The target was pseudouridine synthase from Haemophilus.

Target sequence: MALSNQKPKKKQGLIIGDMKKAREGAWKLCQTKENPAITRFESVSCEPNLRLFILKPQTGKTHQLRVAMKSLGSPILGDGLYGKNTEKIDRTYLHATQLEFDYLNNFISVTCLPSQGQFWIKPTVFEQIQVYLTKPFFIKIEISV

Starting minibinder sequence: KKEILEKIFKFLKKLFVSEKDKEEIEKFFEALKSGKIKNEEDVSGSAESVAKMMLKLYQILFN

All structures and binding outcomes here are computed predictions, untested by experiment.

## Variant 1: L12M, K14R

In the starting binder, the first reference, L12 grazed target A96, while K14 shared a backbone-to-backbone hydrogen bond with target H63. The takeaway for L12M and K14R: predicted binding held steady, so neither replacement was kept.

Both contacts persisted. R14 added a hydrogen bond to the backbone of target G60, and binder L57 picked up target V110, but these additions brought no clear benefit.

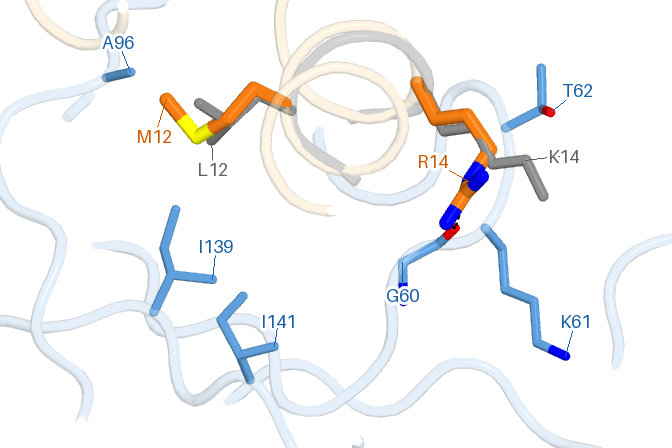
K14R and L12M, with old side chains in gray, new ones in orange, and target residues including G60, T62 and A96 in blue. Only one of the repeated predictions is pictured each time, with dashes for its possible hydrogen bonds; the text follows the consensus of the predictions, so the two can differ.

## Variant 2: K1M, I8W

Binder K1 rested against target Y103, and I8, in the first helix, against target L99 and F101. Together, K1M and I8W appeared to improve modeled binding, and this variant became the reference.

M1 and W8 kept the same partners. Tryptophan may cover the hydrophobic patch more fully, and methionine may suit the tyrosine ring, but their effects could not be separated.

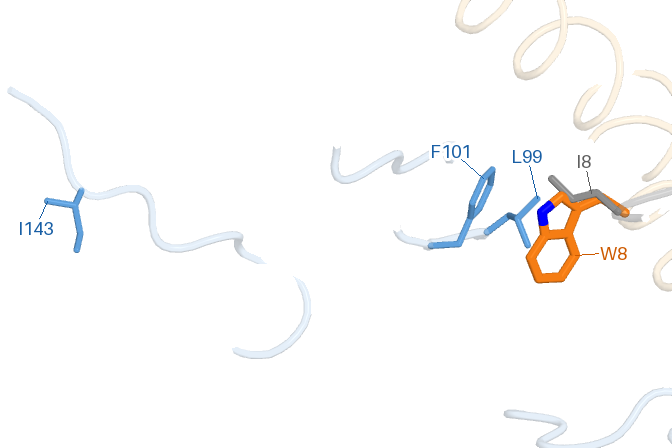
I8W beside target L99, F101 and I143.

## Variant 3: L15A, S49A

Binder L15 nestled among target P57, G60, Q64 and L65. S49, in the binder's third helix, lay against target H95 and A96 and hydrogen-bonded to the latter's backbone. The binder bearing L15A and S49A was predicted to engage the target far less tightly than the reference.

No reliable binding arrangement emerged. Alanine removed both leucine's bulk and serine's hydroxyl, and either loss could have been responsible.

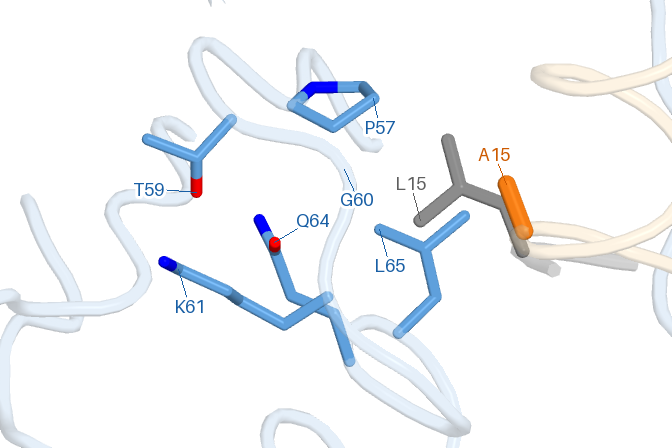
L15A near target P57, G60, Q64 and L65.

## Variant 4: I4T, K14L, S49T, K52R

Binder I4 touched target F101 and Y103, while K14 and S49 bonded to target H63 and A96, respectively. Binder K52 leaned on target C112 and hydrogen-bonded to S115. With I4T, K14L, S49T and K52R in place, predicted engagement was much worse than the reference's.

The binder could not be placed with confidence. Threonine may have offered too little hydrophobic surface at position 4 or crowded position 49.

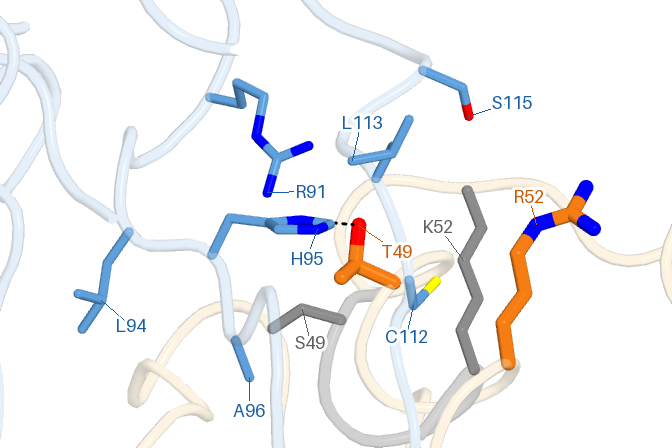
S49T and K52R with target H95, A96, C112 and S115.

## Variant 5: F16Y, S49I

Binder F16 sat among target L65, L94, H95 and A96, sharing the last two with binder S49. The takeaway for F16Y and S49I: computed binding deteriorated sharply.

There was no dependable complex to inspect. Tyrosine may have pushed a hydroxyl into a snug site, while isoleucine added bulk and could not supply serine's hydrogen bond.

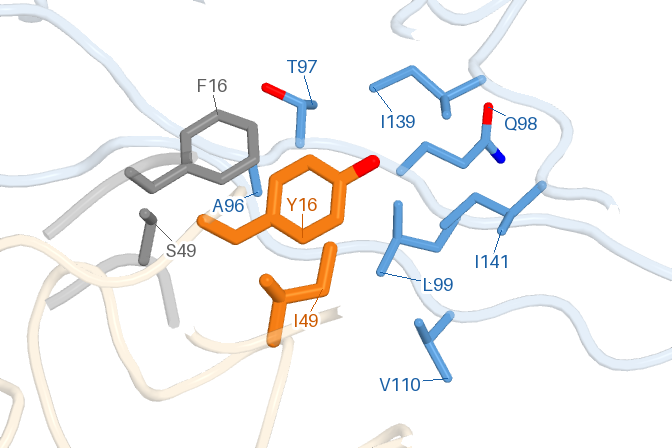
F16Y and S49I with target residues including A96, T97 and L99.

## Variant 6: M1A, F11Y, L15S, S49E

Binder M1 contacted target Y103, and F11 covered target T59 and G60. Binder L15 and S49 occupied their sites by target L65 and A96. Combining M1A, F11Y, L15S and S49E appeared to impair predicted binding.

The binder shifted. A1 only skimmed target Y103, Y11 retained target G60, and S15 lost leucine's partners, just brushing target L94. E49 hydrogen-bonded to target H95 and took over binder E48's salt bridge to target R91. The new polar contacts probably could not offset the lost packing.

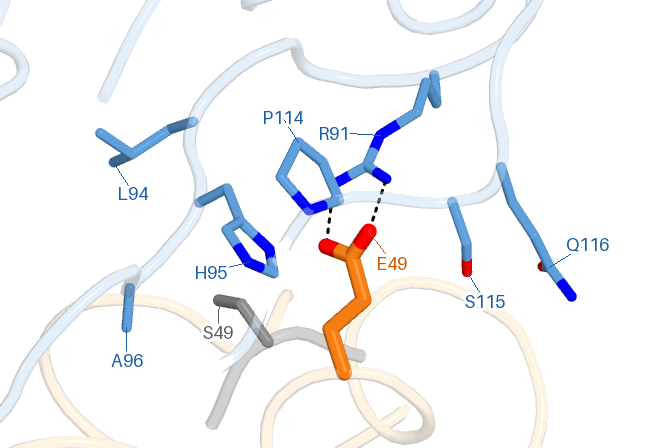
S49E near target R91, H95 and A96.

## Variant 7: K14Y, E19R, E48D, L61F

Binder K14 and E19 both hydrogen-bonded to target H63, E48 paired with target R91, and L61 lay against target Y103. The binder bearing K14Y, E19R, E48D and L61F was expected to hold the target far less tightly than the reference.

Its placement was uncertain, so contacts offered no explanation. The charge reversal in the second helix and the added aromatic bulk were both possible causes.

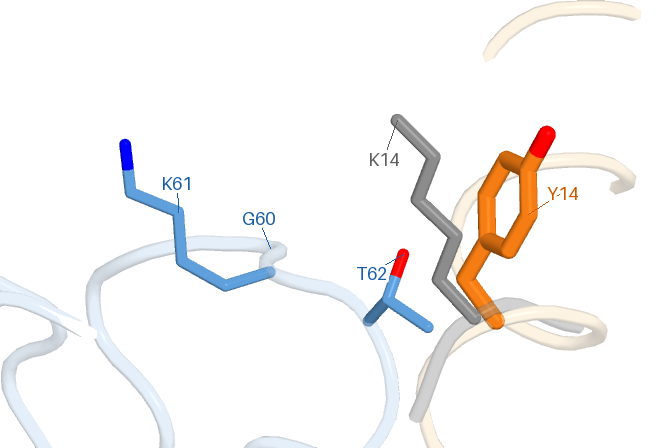
K14Y beside target G60, K61 and T62.

## Variant 8: I4N, L15H, E19V, L57N

Binder I4 and L57 converged on target F101, L15 sat by target P57 and L65, and E19 bonded to target H63. With I4N, L15H, E19V and L57N in place, modeled engagement fell far below the reference's.

No convincing complex formed. Making three hydrophobic contacts polar plausibly weakened the interface, and valine could not reproduce glutamate's hydrogen bond.

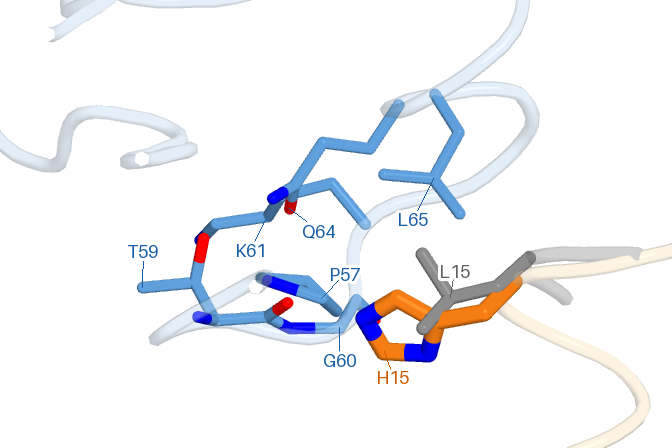
L15H laid onto the reference's pose, near target P57, G60, Q64 and L65.

## Variant 9: E48S, K56E

Binder E48 formed the salt bridge to target R91, while K56 stretched across target V110 and C112 and bonded to the backbone of T111. The takeaway for E48S and K56E: predicted binding deteriorated greatly.

The new contacts could not be determined. Serine cannot form a salt bridge, and glutamate cannot donate a hydrogen bond to a backbone carbonyl as lysine can, so either replacement might have hurt.

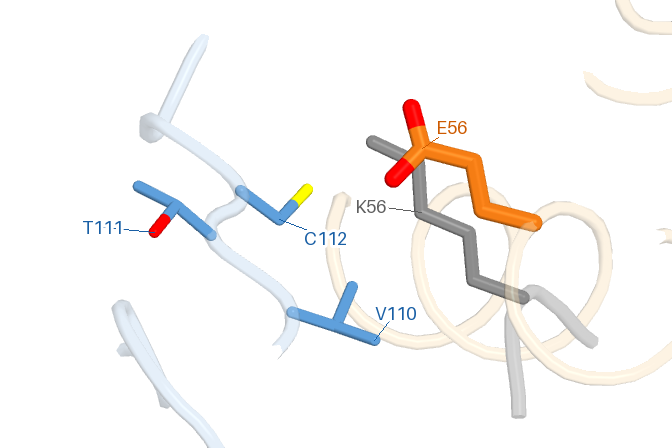
K56E alongside target V110, T111 and C112.

## Variant 10: F11I, E48R

Binder F11 lay over target loop residues T59 and G60, and E48 faced target R91. F11I with E48R appeared to have little effect on computed binding, and the reference stayed.

I11 instead met target I141 and I143, while R48 hydrogen-bonded to target Q116. Binder M53 lost target V110. The new partners may have compensated, or the old contacts may have contributed little.

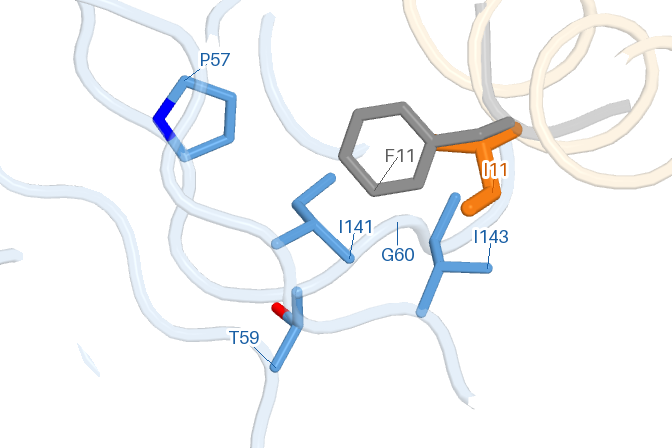
F11I with target T59, G60, I141 and I143.

## Variant 11: S18L, E48K

Binder loop residue S18 hardly reached target R66, whereas E48 was paired with target R91. The binder bearing S18L and E48K was predicted to engage about as tightly as the reference and was not kept.

L18 settled against target R66 and T92, and K48 against target Q116. A second tolerated charge reversal suggested that the salt bridge was dispensable, at least in these combinations.

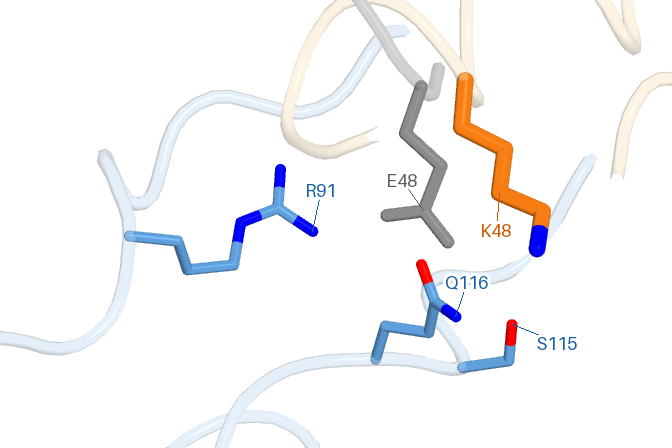
E48K near target R91, S115 and Q116.

## Variant 12: G45Y, M53N

The backbone of binder G45 hydrogen-bonded to target R91. Binder M53 lay across target A96, T97, Q98, L99, V110 and C112. With G45Y and M53N in place, computed engagement was far poorer than the reference's.

No trustworthy arrangement was found. Short, polar asparagine probably could not fill methionine's site, though losing glycine might also have strained the binder's loop.

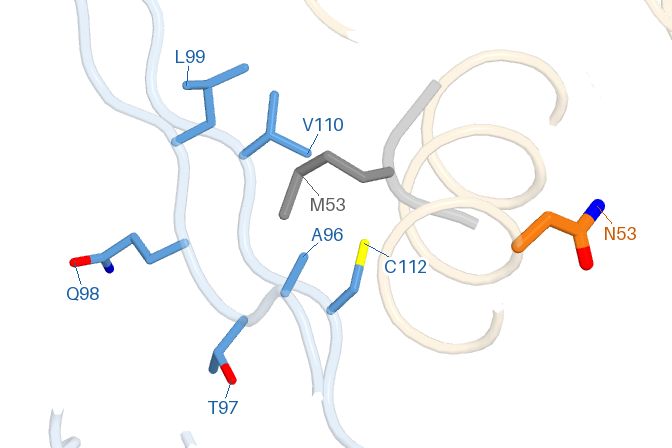
M53N superimposed on the reference's pose, with target A96, L99, V110 and C112.

## Variant 13: K14R, F16L

Binder K14 bonded to the backbone of target H63, and F16 contacted target L65, L94, H95 and A96. The takeaway for K14R and F16L: modeled binding deteriorated.

R14 kept its backbone bond and added target G60 and T62, but L16 retained only target L94 and A96. Since K14R had been tolerated in variant 1, losing the aromatic ring was the likelier cause, though F16L was never tried alone.

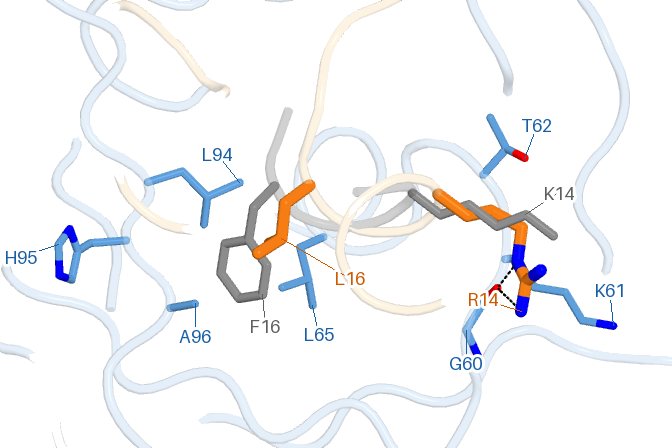
F16L and K14R with target G60, T62, L65, L94 and H95.

## Variant 14: M1K, E19D, S46K, K52R

Binder M1 touched target Y103, E19 bonded to target H63, and K52 met target C112 and S115. Binder S46 had no consistent partner. M1K, E19D, S46K and K52R together appeared to weaken predicted binding.

K1 only grazed its partner, D19 kept its bond, and K46 remained unengaged. R52 stayed on target C112 but moved its hydrogen bond to the backbone of target L113. Although binder I60 gained target I108, M53 and K56 both lost target C112, and E48 lost its salt bridge, suggesting a less well-seated third helix.

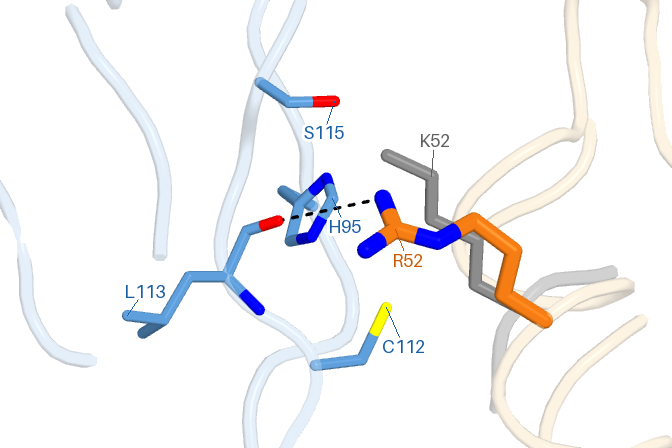
K52R beside target C112, L113 and S115.

## Variant 15: F11E, K14R, E48Q, L57V

Binder F11 covered target T59 and G60, while K14, E48 and L57 met target H63, R91 and F101, respectively. The binder bearing F11E, K14R, E48Q and L57V was expected to bind about as tightly as the reference, which was retained.

E11 and Q48 made only glancing contacts. V57 still reached target F101, R14 again bonded to target G60, and binder I60 gained target I108. Positions 11 and 48 once more looked permissive.

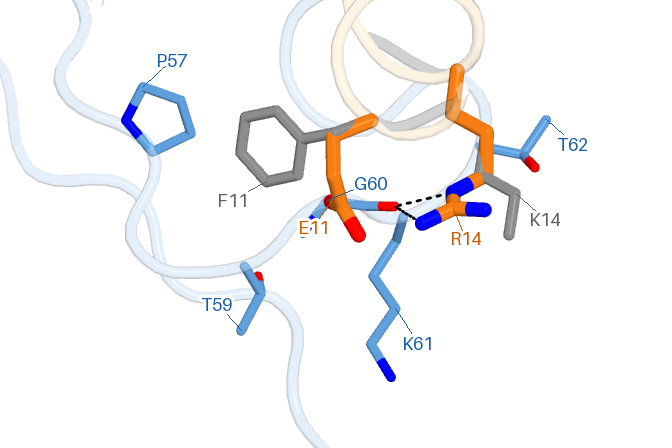
K14R and F11E near target P57, T59, G60 and T62.

## Variant 16: G45Y, M53R

Binder G45 supplied a backbone bond to target R91, and M53 spanned the surface around target L99 and V110. With G45Y and M53R in place, predicted engagement was much worse than the reference's.

The binder found no reliable position. Arginine's charge may be costly to bury here, but both M53 variants also carried G45Y, which could account for both results.

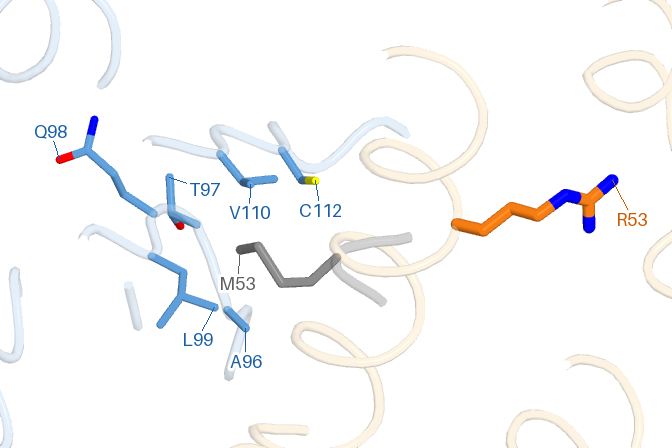
M53R overlaid on the reference's pose, with target A96, L99, V110 and C112.

## Variant 17: S44T, E48D

Binder loop residue S44 had no lasting target contact, while E48 formed its salt bridge with target R91. The takeaway for S44T and E48D: predicted binding improved, making this variant the reference.

D48 kept the bridge and T44 gained no partner, so the contacts did not explain the improvement. A shorter acid might lose less flexibility on binding, or threonine might steady the loop.

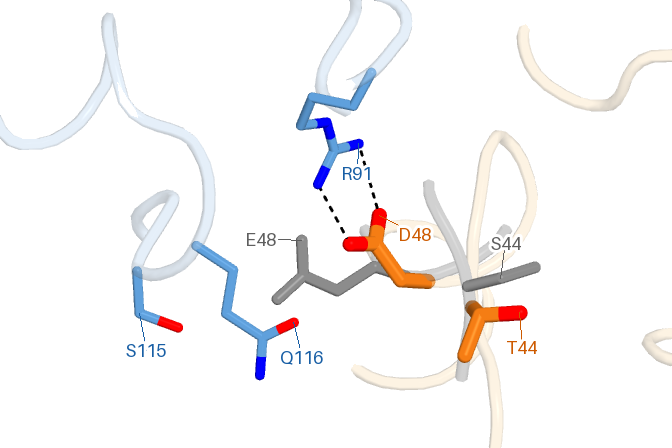
E48D and S44T with target R91, S115 and Q116.

## Variant 18: S18L, F28W, V43I, I60K

Binder S18 brushed target R66, and I60 skimmed target I108, S109 and V110. Binder F28 and V43 made no regular target contact. S18L, F28W, V43I and I60K appeared to improve modeled binding, and all were kept.

L18 rested against target R66, K60 kept the same light contacts, and W28 and I43 gained none. Binder L61 added target I108, while M53 lost target A96 and L57 lost target V110. Better packing at the interface's edge or within the binder may have helped, but no replacement was isolated.

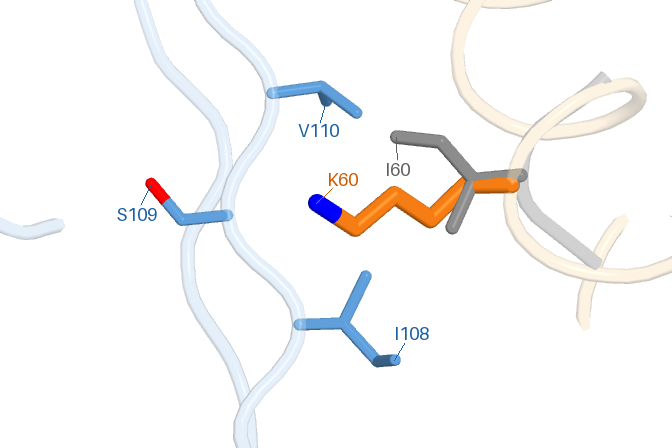
I60K alongside target I108, S109 and V110.

## What this target wants

Variant 18 was the best design, with far better predicted binding than the start. It carried K1M, I8W, S18L, F28W, V43I, S44T, E48D and I60K.

Final sequence: MKEILEKWFKFLKKLFVLEKDKEEIEKWFEALKSGKIKNEEDITGSADSVAKMMLKLYQKLFN

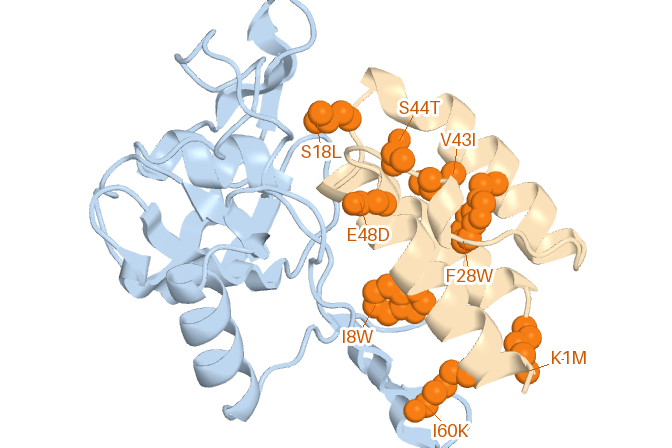
The final complex, with the target in pale blue, the binder in pale orange, and side chains that differ from the start as orange spheres.

The predictions favored a hydrophobic face on the binder's first helix: I4 and a large aromatic W8 around target F101, L15 by target P57 and L65, and F16 against target L94 to A96. On the third helix, they favored small S49 bonding to the backbone of target A96, and long, nonpolar M53 across target L99 and V110. Binder K52 and K56 combined packing with hydrogen bonds, while L57 and L61 covered target F101 and Y103.

Binder positions 11 and 48 accepted varied chemistry, although the best design paired D48 with target R91. The predictions argued against combinations that shrank L15 or F16 or made them more polar, replaced S49, made position 56 acidic, or joined a bulky residue at 45 with a polar one at 53. Because replacements always came in groups, these preferences remain inferences.